The starting design was a 123-residue nanobody directed at a DUF4258 domain-containing protein from Negativicutes, of which the sequence below may be one domain.

Target: MYWTEHVGKRLIKRSISPDEVIQVLLHGQIIEHYEDDYPFPSCLSFSMIGTRPLHVVCSIGNGQLFIITAYEPDPTEWDTTFTKRRKEGGLS

Starting design: QVQLQESGGGLVQAGGSLRLSCAASERTDSIYAMGWFRQAPGREREFLAQIDWSDGITYYAESVKDRTTISRDNAKNTVYLEMNNLNADDTGIYFCAASDTMILSRKGLKTYWGQGTQVTVSS

Predicted complex (target, then binder):
């Protein structure tokens, strides 16, 4: 499992720990697939961590798992299950 | 907002080369990766090459890897695409792309796009 310094700084700012990311990847569900992402395909995973919903975007390439970003889903952009989009919008 | 400006397009003879430039309008704290795509009429945008800003790692589409080079100039916030041995299938609009992650995405993660520069290859 790999992430860049930029991703690490983003996770710290969002108060998301590595353990929380691992729990989403191990026990969560994949809710979207981005097969045309470059340089490698990516996907969006969701899980509740306690009362906290988390989204994790990851990509697999060259035998490695890359953590691209993670965030708490915005309820104005995602439905009450945090698995379906309310409006058009990008991940960031 | 990141704004991207492509330059260097135009008419090129078959067998020739292109060299494109893309300058980013803002300082790089919000950019992690930049790359190039192209679009022929009636087709979807096709990935060509990407360079990661912090470590310089490059990725290439297999179809063009043998004749394509992506490079960067950190001081100018600029990425370059060089492609050799052009043929008619290389005609299209070439787009610069940028992201604040290592992923350039058409649909999922937010990606910034330039307006594109036309490259036309004549026989």
């Amino acid at each position: 499992m790999y992430w860049t310094e930029h991703v690490g700084k983003r996770l710290i700012k969002r108060s998301i720990s590595p353990d929380e990311v691992i729990q989403v990847l191990l026990h969560g569900q994949i809710i979207e697939h981005y097969e045309d992402d470059y340089p490698f395909p990516s996907c969006l995973s969701f899980s509740m961590i306690g009362t906290r919903p988390l989204h994790v975007v990851c990509s697999i390439g060259n035998g490695q798992l890359f953590i691209i970003t993670a965030y708490e889903p915005d309820p104005t952009e995602w439905d009450t299950t945090f698995t379906k989009r309310r409006k058009e919008g990008g991940l960031s | 907002q990141v704004q991207l400006q492509e330059s260097g397009g135009g008419l090129v003879q078959a067998g020739g080369s292109l060299r494109l430039s893309c300058a980013a309008s803002e300082r790089t704290d919000s950019i992690y990766a930049m790359g190039w795509f192209r679009q022929a009429p009636g087709r979807e945008r096709e990935f060509l090459a990407q360079i990661d800003w912090s470590d310089g790692i490059t990725y290439y589409a297999e179809s063009v890897k043998d004749r394509t080079t992506i490079s960067r100039d950190n001081a100018k916030n600029t990425v370059y695409l060089e492609m050799n041995n052009l043929n008619a299938d290389d005609t299209g609009i070439y787009f610069c792309a940028a992201s604040d992650t290592m992923i350039l995405s058409r649909k999922g993660l937010k990606t910034y796009w330039g307006q594109g520069t036309q490259v036309t290859v004549s026989s």

Residues are numbered sequentially along each chain, not by an antibody scheme. All structures and binding outcomes were computed predictions, not measurements.

The binder sat on the target mainly through CDR3. Its Thr101, Met102 and Ile103 gathered around target Ile68, and its Leu109 lay against target Val57 and Leu91. Backbone hydrogen bonds joined binder Leu104 to target Tyr38, and binder Gly108 and Lys110 to target Leu91. Binder Asp100 and Arg106 formed salt bridges with target Arg10 and Asp36, respectively, while binder Ser105 hydrogen-bonded to target Asp37.

Outside CDR3, the binder's Phe37, Phe47 and Tyr59 met the target's Tyr38–Pro39–Phe40 loop, and its Tyr32 touched target Thr4 and His6. Binder Glu44 lay near the like charge of target Asp36.

## Design 1: T101S

Against the starting design, T101S was predicted to bind far worse. Binder Thr101, in CDR3, had rested against Ile68 on a target strand, and the serine variant could not be placed reliably. Serine keeps the hydroxyl but lacks the methyl group, suggesting that this small nonpolar contact, or threonine's restraint on the backbone, mattered.

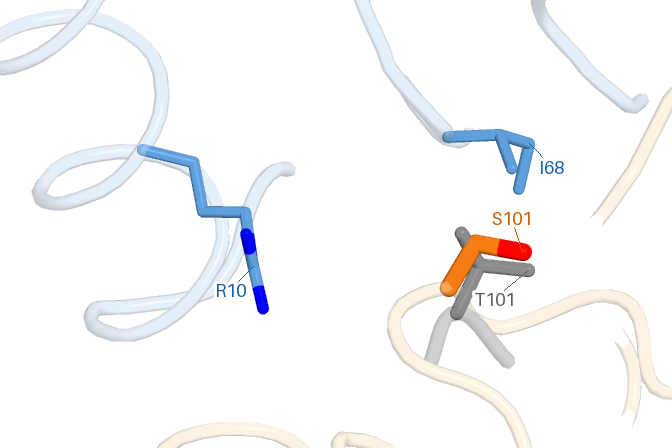
T101S near target Arg10 and Ile68, with the old side chain in gray, the new one in orange and target residues in blue. Dashes in these pictures mark polar contacts in a single prediction; the text follows the consensus of the predictions, so the two can differ.

## Design 2: M102N

For the M102N variant, predicted affinity declined. Binder Met102 had lain across target Phe66 and Ile68, whereas asparagine yielded no dependable model of the complex. A short polar amide was probably a poor partner for these hydrophobic strand residues.

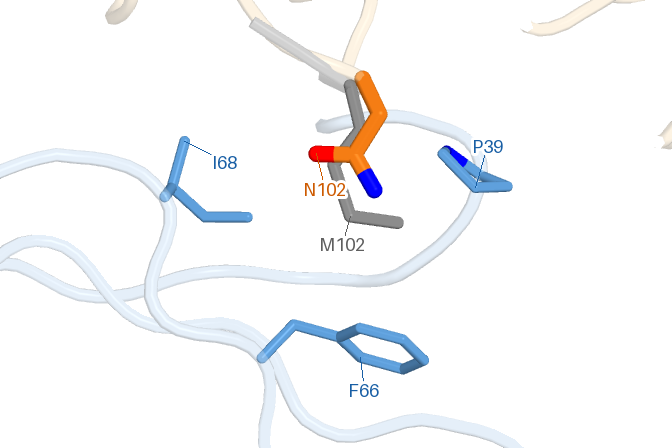
M102N laid onto the earlier design's pose, with target Pro39, Phe66 and Ile68.

## Design 3: I103S

Introducing I103S brought a large decline in predicted binding. Binder Ile103 had contacted target Asp37 and Ile68, and with serine the binding mode became uncertain. The small side chain presumably could not fill the space between the target's loop and strand.

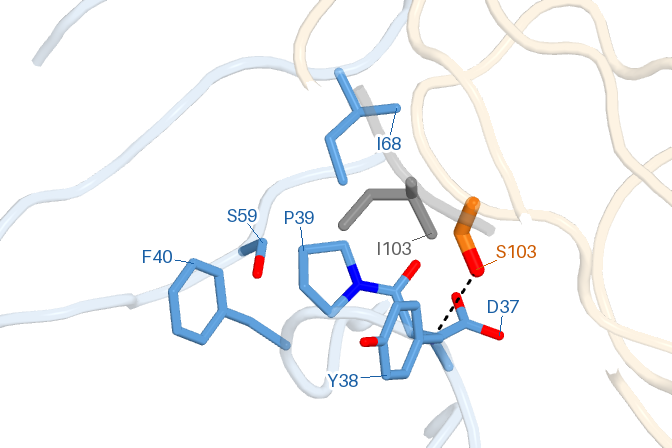
I103S with target residues including Asp37, Ser59 and Ile68.

## Design 4: G108N

With the starting design as the baseline, G108N lowered predicted affinity. Binder Gly108 had shared a backbone hydrogen bond with target Leu91, and the variant had no well-defined placement. Glycine allows close approaches and unusual backbone angles, either of which this part of CDR3 may have required.

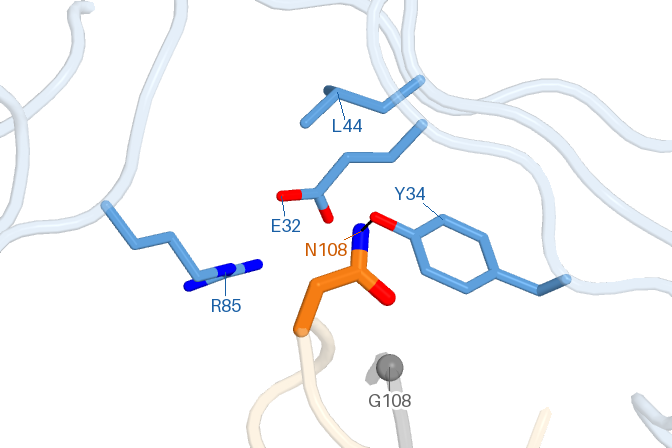
G108N with target Glu32, Tyr34, Leu44 and Arg85.

## Design 5: I103R

I103R compared with the starting design: predicted binding was worse. The contacts of binder Ile103 with target Asp37 and Ile68 gave way to an unreliable model. Although arginine could in principle pair with the aspartate, a long, charged side chain seemed less suited than a compact hydrophobic one beside Ile68.

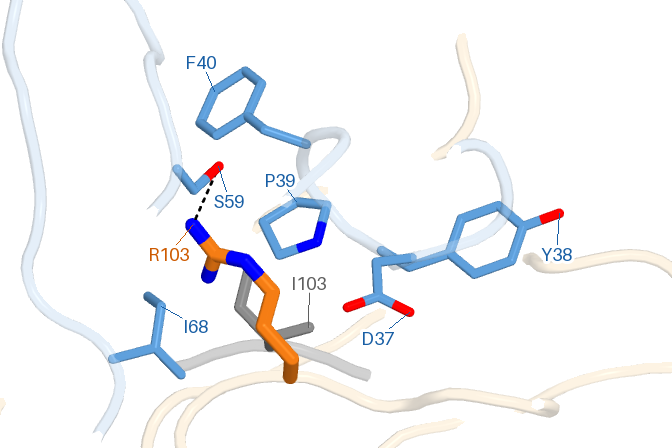
I103R with target residues including Asp37, Phe40 and Ile68.

## Design 6: L109V

For the L109V variant, predicted affinity improved greatly. Binder Leu109 had touched target Val57 and Leu91, and valine retained only the Val57 contact. Elsewhere, however, binder Met102 reached target Phe40, binder Ile103 reached target Ser59, and binder Lys107 reached target Tyr34. The shorter hydrophobic side chain may have let CDR3 settle more closely. L109V was carried forward into the best design so far.

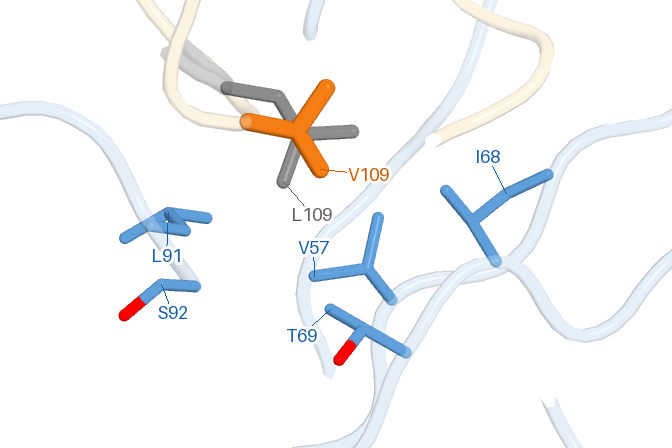
L109V with target residues including Val57, Ile68 and Leu91.

## Design 7: R106V

Introducing R106V into the best design so far produced a decline in predicted binding. Binder Arg106 had formed a salt bridge with target Asp36, whereas valine only grazed target Asp37. Binder Lys107 also lost contact with target Tyr34. A branched, nonpolar residue beside these acidic groups may have unsettled the neighboring part of CDR3.

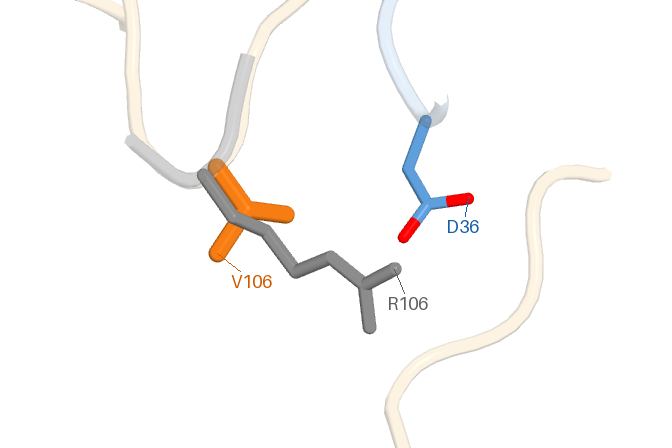
R106V with target Asp36.

## Design 8: G108T

Taking the best design so far as the baseline, G108T sharply lowered predicted affinity. The variant had no trustworthy pose in which to assess the backbone hydrogen bond between binder position 108 and target Leu91. Together with the asparagine result, this suggested that the position had little room for a side chain or needed glycine's flexibility.

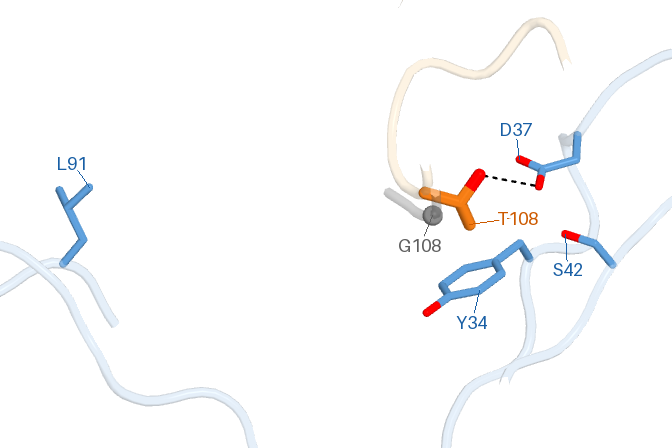
G108T with target Tyr34, Asp37, Ser42 and Leu91.

## Design 9: L104V

L104V versus the best design so far: predicted binding was far worse. Binder Leu104 had made a backbone hydrogen bond with target Tyr38, and the valine variant could not be positioned with confidence. Valine offers the same backbone groups, so that contact alone did not explain the loss. Branching close to the backbone may have altered the shape of CDR3.

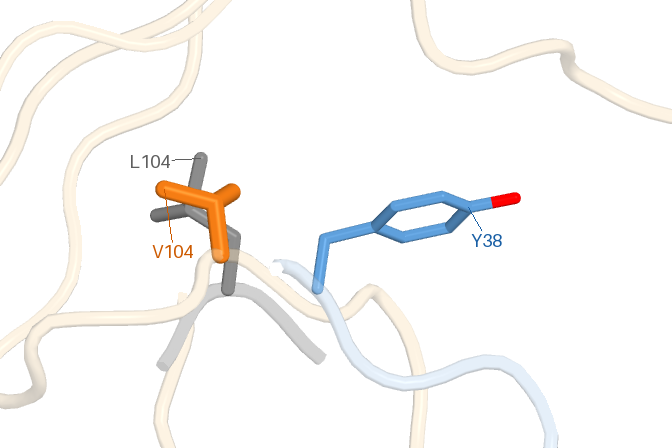
L104V laid onto the earlier design's pose, with target Tyr38.

## Design 10: K107A

For the K107A variant, predicted affinity fell steeply. Binder Lys107 had leaned against target Tyr34 and made a backbone-mediated hydrogen bond with target Arg85. With alanine, the arrangement of the complex was unresolved. Lysine's long aliphatic stem can lie along an aromatic ring, a role that a methyl group probably could not fill.

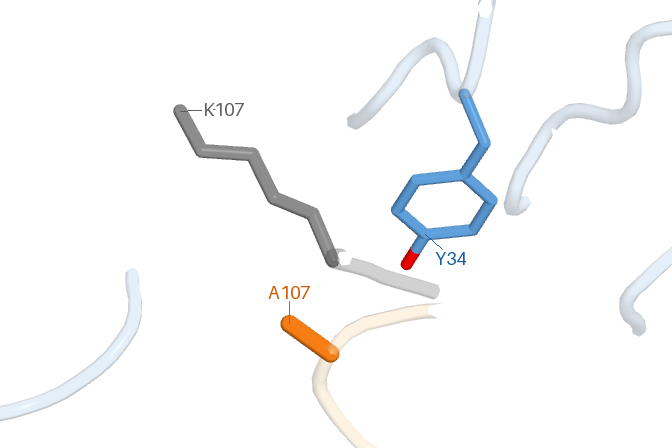
K107A with target Tyr34.

## Design 11: R106Q

Introducing R106Q gave an improvement in predicted binding. The salt bridge from binder Arg106 to target Asp36 disappeared, and glutamine only brushed target Asp37, so the contacts did not account for the gain. The salt bridge was evidently dispensable. Unlike valine, glutamine is polar and flexible, and it left the contact between binder Lys107 and target Tyr34 intact. R106Q was retained alongside L109V.

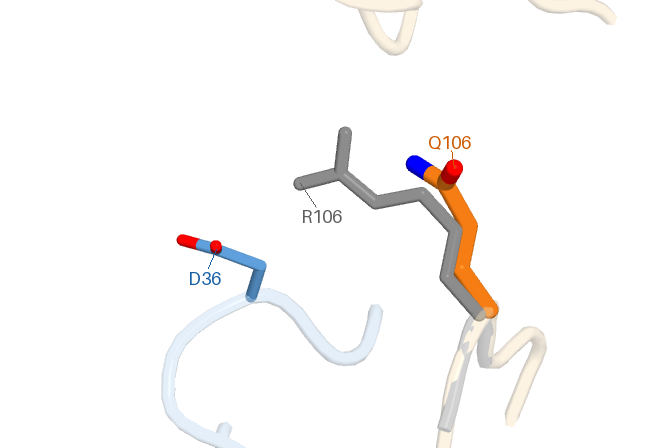
R106Q with target Asp36.

## Design 12: Q50Y

Relative to the best design so far, Q50Y raised predicted affinity. Binder Gln50, in CDR2, had only just reached target Tyr38 and Pro39, whereas tyrosine rested against both. Binder Tyr59 also gained a hydrogen bond to target Asn62. Aromatic rings pair well with proline and with other aromatics, which plausibly gave this target loop better support. Q50Y was carried forward with L109V and R106Q.

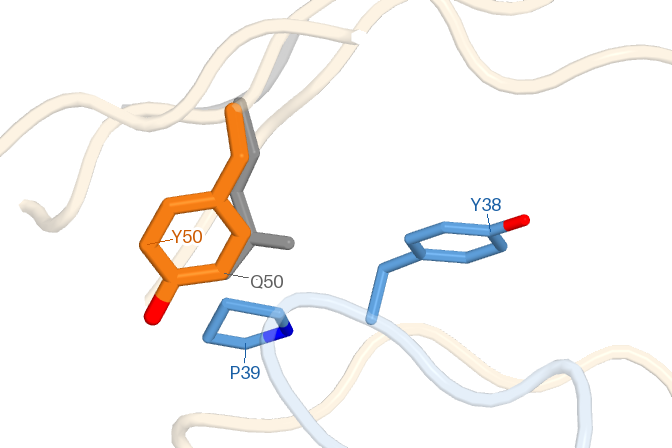
Q50Y with target Tyr38 and Pro39.

## Design 13: S105H

S105H against the best design so far: predicted binding was far worse. Histidine preserved the hydrogen bond from binder position 105 to target Asp37 and added packing with that residue. However, binder Met102 parted from target Phe40, binder Lys107 parted from target Tyr34, and binder Gly108 lost its backbone bond to target Leu91. The larger ring apparently displaced CDR3, outweighing its added local contact.

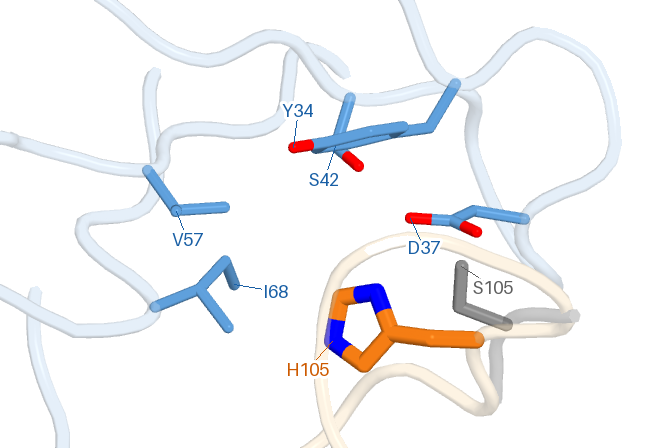
S105H with target residues including Tyr34, Asp37 and Ser42.

## Design 14: Y50W

For the Y50W variant, predicted affinity held about steady. Binder Tyr50 had contacted target Tyr38 and Pro39, while tryptophan kept only Pro39. Binder Tyr59 also lost its contact with target Phe40 and its hydrogen bond to target Asn62. The broader ring may have compensated, or those contacts may have contributed little. Tyrosine was kept.

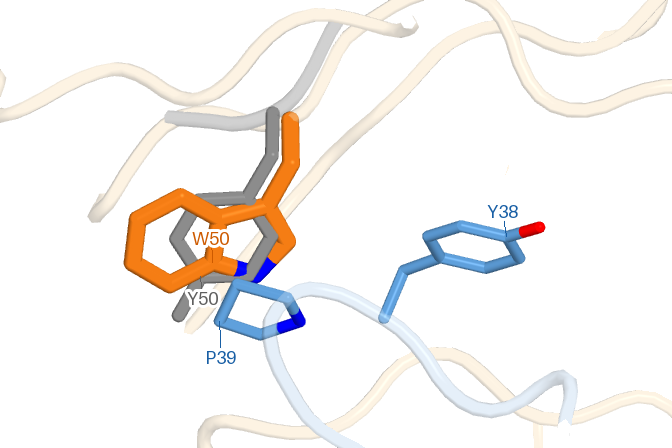
Y50W with target Tyr38 and Pro39.

## Design 15: M102I

Introducing M102I produced no clear shift in predicted binding. Like binder Met102, isoleucine met target Phe66 and Ile68, but it no longer reached target Phe40. Set beside the earlier asparagine result, this implied that hydrophobic character mattered more here than exact shape. Methionine remained in place.

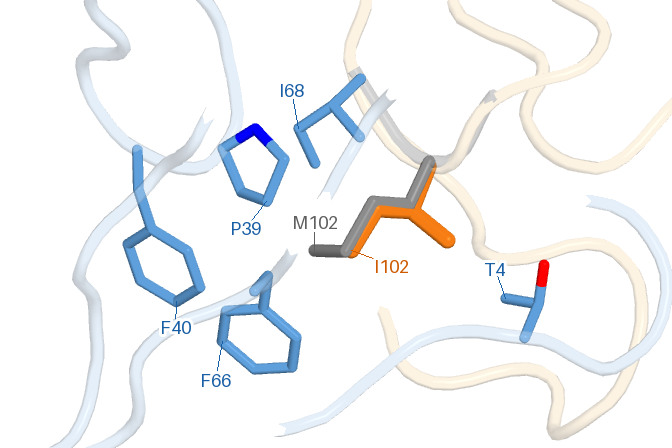
M102I with target residues including Phe40, Phe66 and Ile68.

## Design 16: Y32T

With the best design so far as the baseline, Y32T left predicted affinity about level. Binder Tyr32, in CDR1, had touched target Thr4, while the smaller threonine made no persistent contact with the target. This interaction therefore appeared to contribute little. The substitution was not adopted.

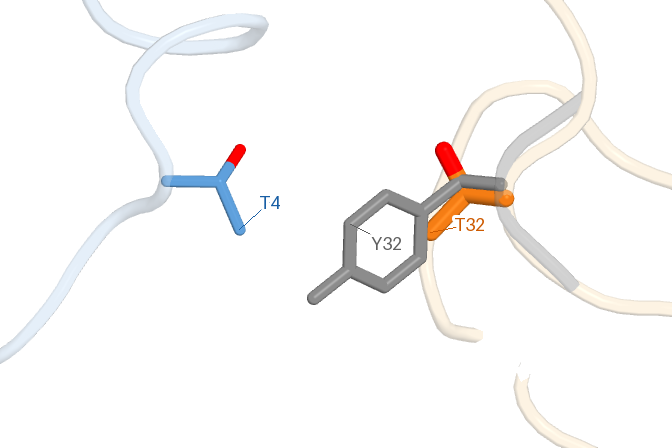
Y32T with target Thr4.

## Design 17: I103R

I103R, now compared with the design carrying L109V, R106Q and Q50Y: predicted binding was again worse. Binder Ile103 had contacted target Asp37, Ser59 and Ile68. Arginine left Asp37, kept the other contacts and reached target Pro39 and Phe40, forming hydrogen bonds to Ser59 and the Phe40 backbone.

Meanwhile, binder Met102 lost target Phe40 and Ile68 and touched target Thr4 instead. The new hydrogen bonds probably did not repay the cost of partly burying a charge and shifting the hydrophobic neighbor.

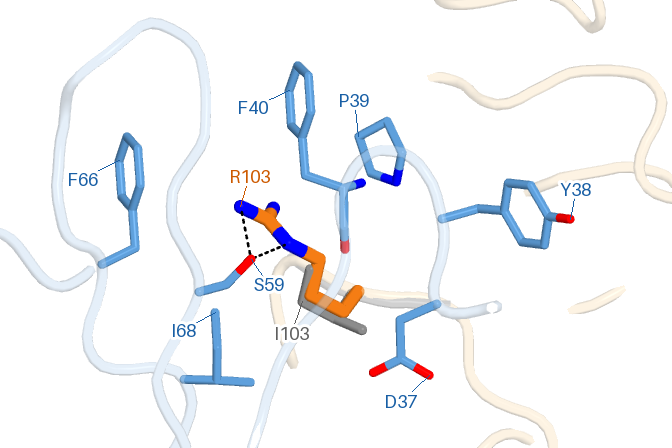
I103R with target residues including Pro39, Phe40, Ser59 and Ile68.

## The resulting design

The best design overall carried Q50Y+R106Q+L109V. It was predicted to bind far better than the starting design, and its interface was modeled with confidence.

Final sequence: QVQLQESGGGLVQAGGSLRLSCAASERTDSIYAMGWFRQAPGREREFLAYIDWSDGITYYAESVKDRTTISRDNAKNTVYLEMNNLNADDTGIYFCAASDTMILSQKGVKTYWGQGTQVTVSS

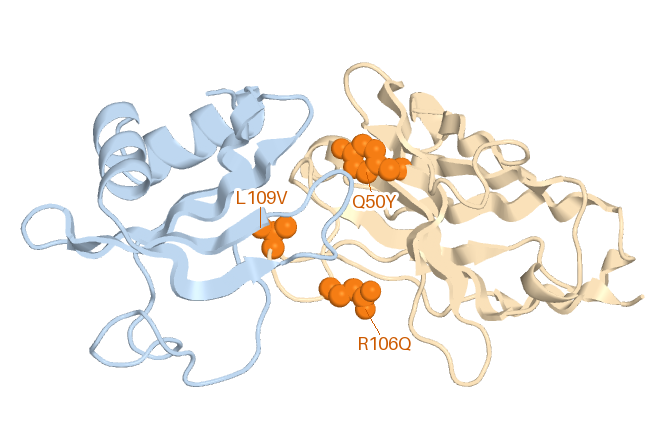
The whole final complex, with the target in pale blue, the binder in pale orange and the side chains changed by Q50Y+R106Q+L109V as orange spheres.

The predictions favored a binder whose CDR3 fitted closely over the target's hydrophobic strand residues Val57, Phe66 and Ile68. This called for threonine at binder position 101, methionine or isoleucine at 102, isoleucine at 103 and valine in preference to leucine at 109. Smaller or more polar replacements at 101–103, including arginine at 103, were disfavored.

The intervening stretch of CDR3 appeared to need a precise shape. The models preferred binder Leu104 at the backbone of target Tyr38, a small Ser105 beside target Asp37, a long Lys107 against target Tyr34, and Gly108 at the backbone of target Leu91. Added bulk at 105 or 108, valine at 104 and truncation at 107 were changes to avoid. At binder position 106, neutral, polar glutamine was favored over both valine and the salt-bridging arginine.

The target's Tyr38–Pro39 loop favored an aromatic residue at binder position 50, either tyrosine or tryptophan, whereas binder Tyr32 seemed optional. Binder Phe37, Phe47 and Tyr59 stayed against that loop, Asp100 kept its salt bridge to target Arg10, and Lys110 kept its backbone bond to target Leu91, but none of these was varied. Overall, the predictions favored side chains that preserved the fit of CDR3 as a whole over those that gained local contacts by displacing their neighbors.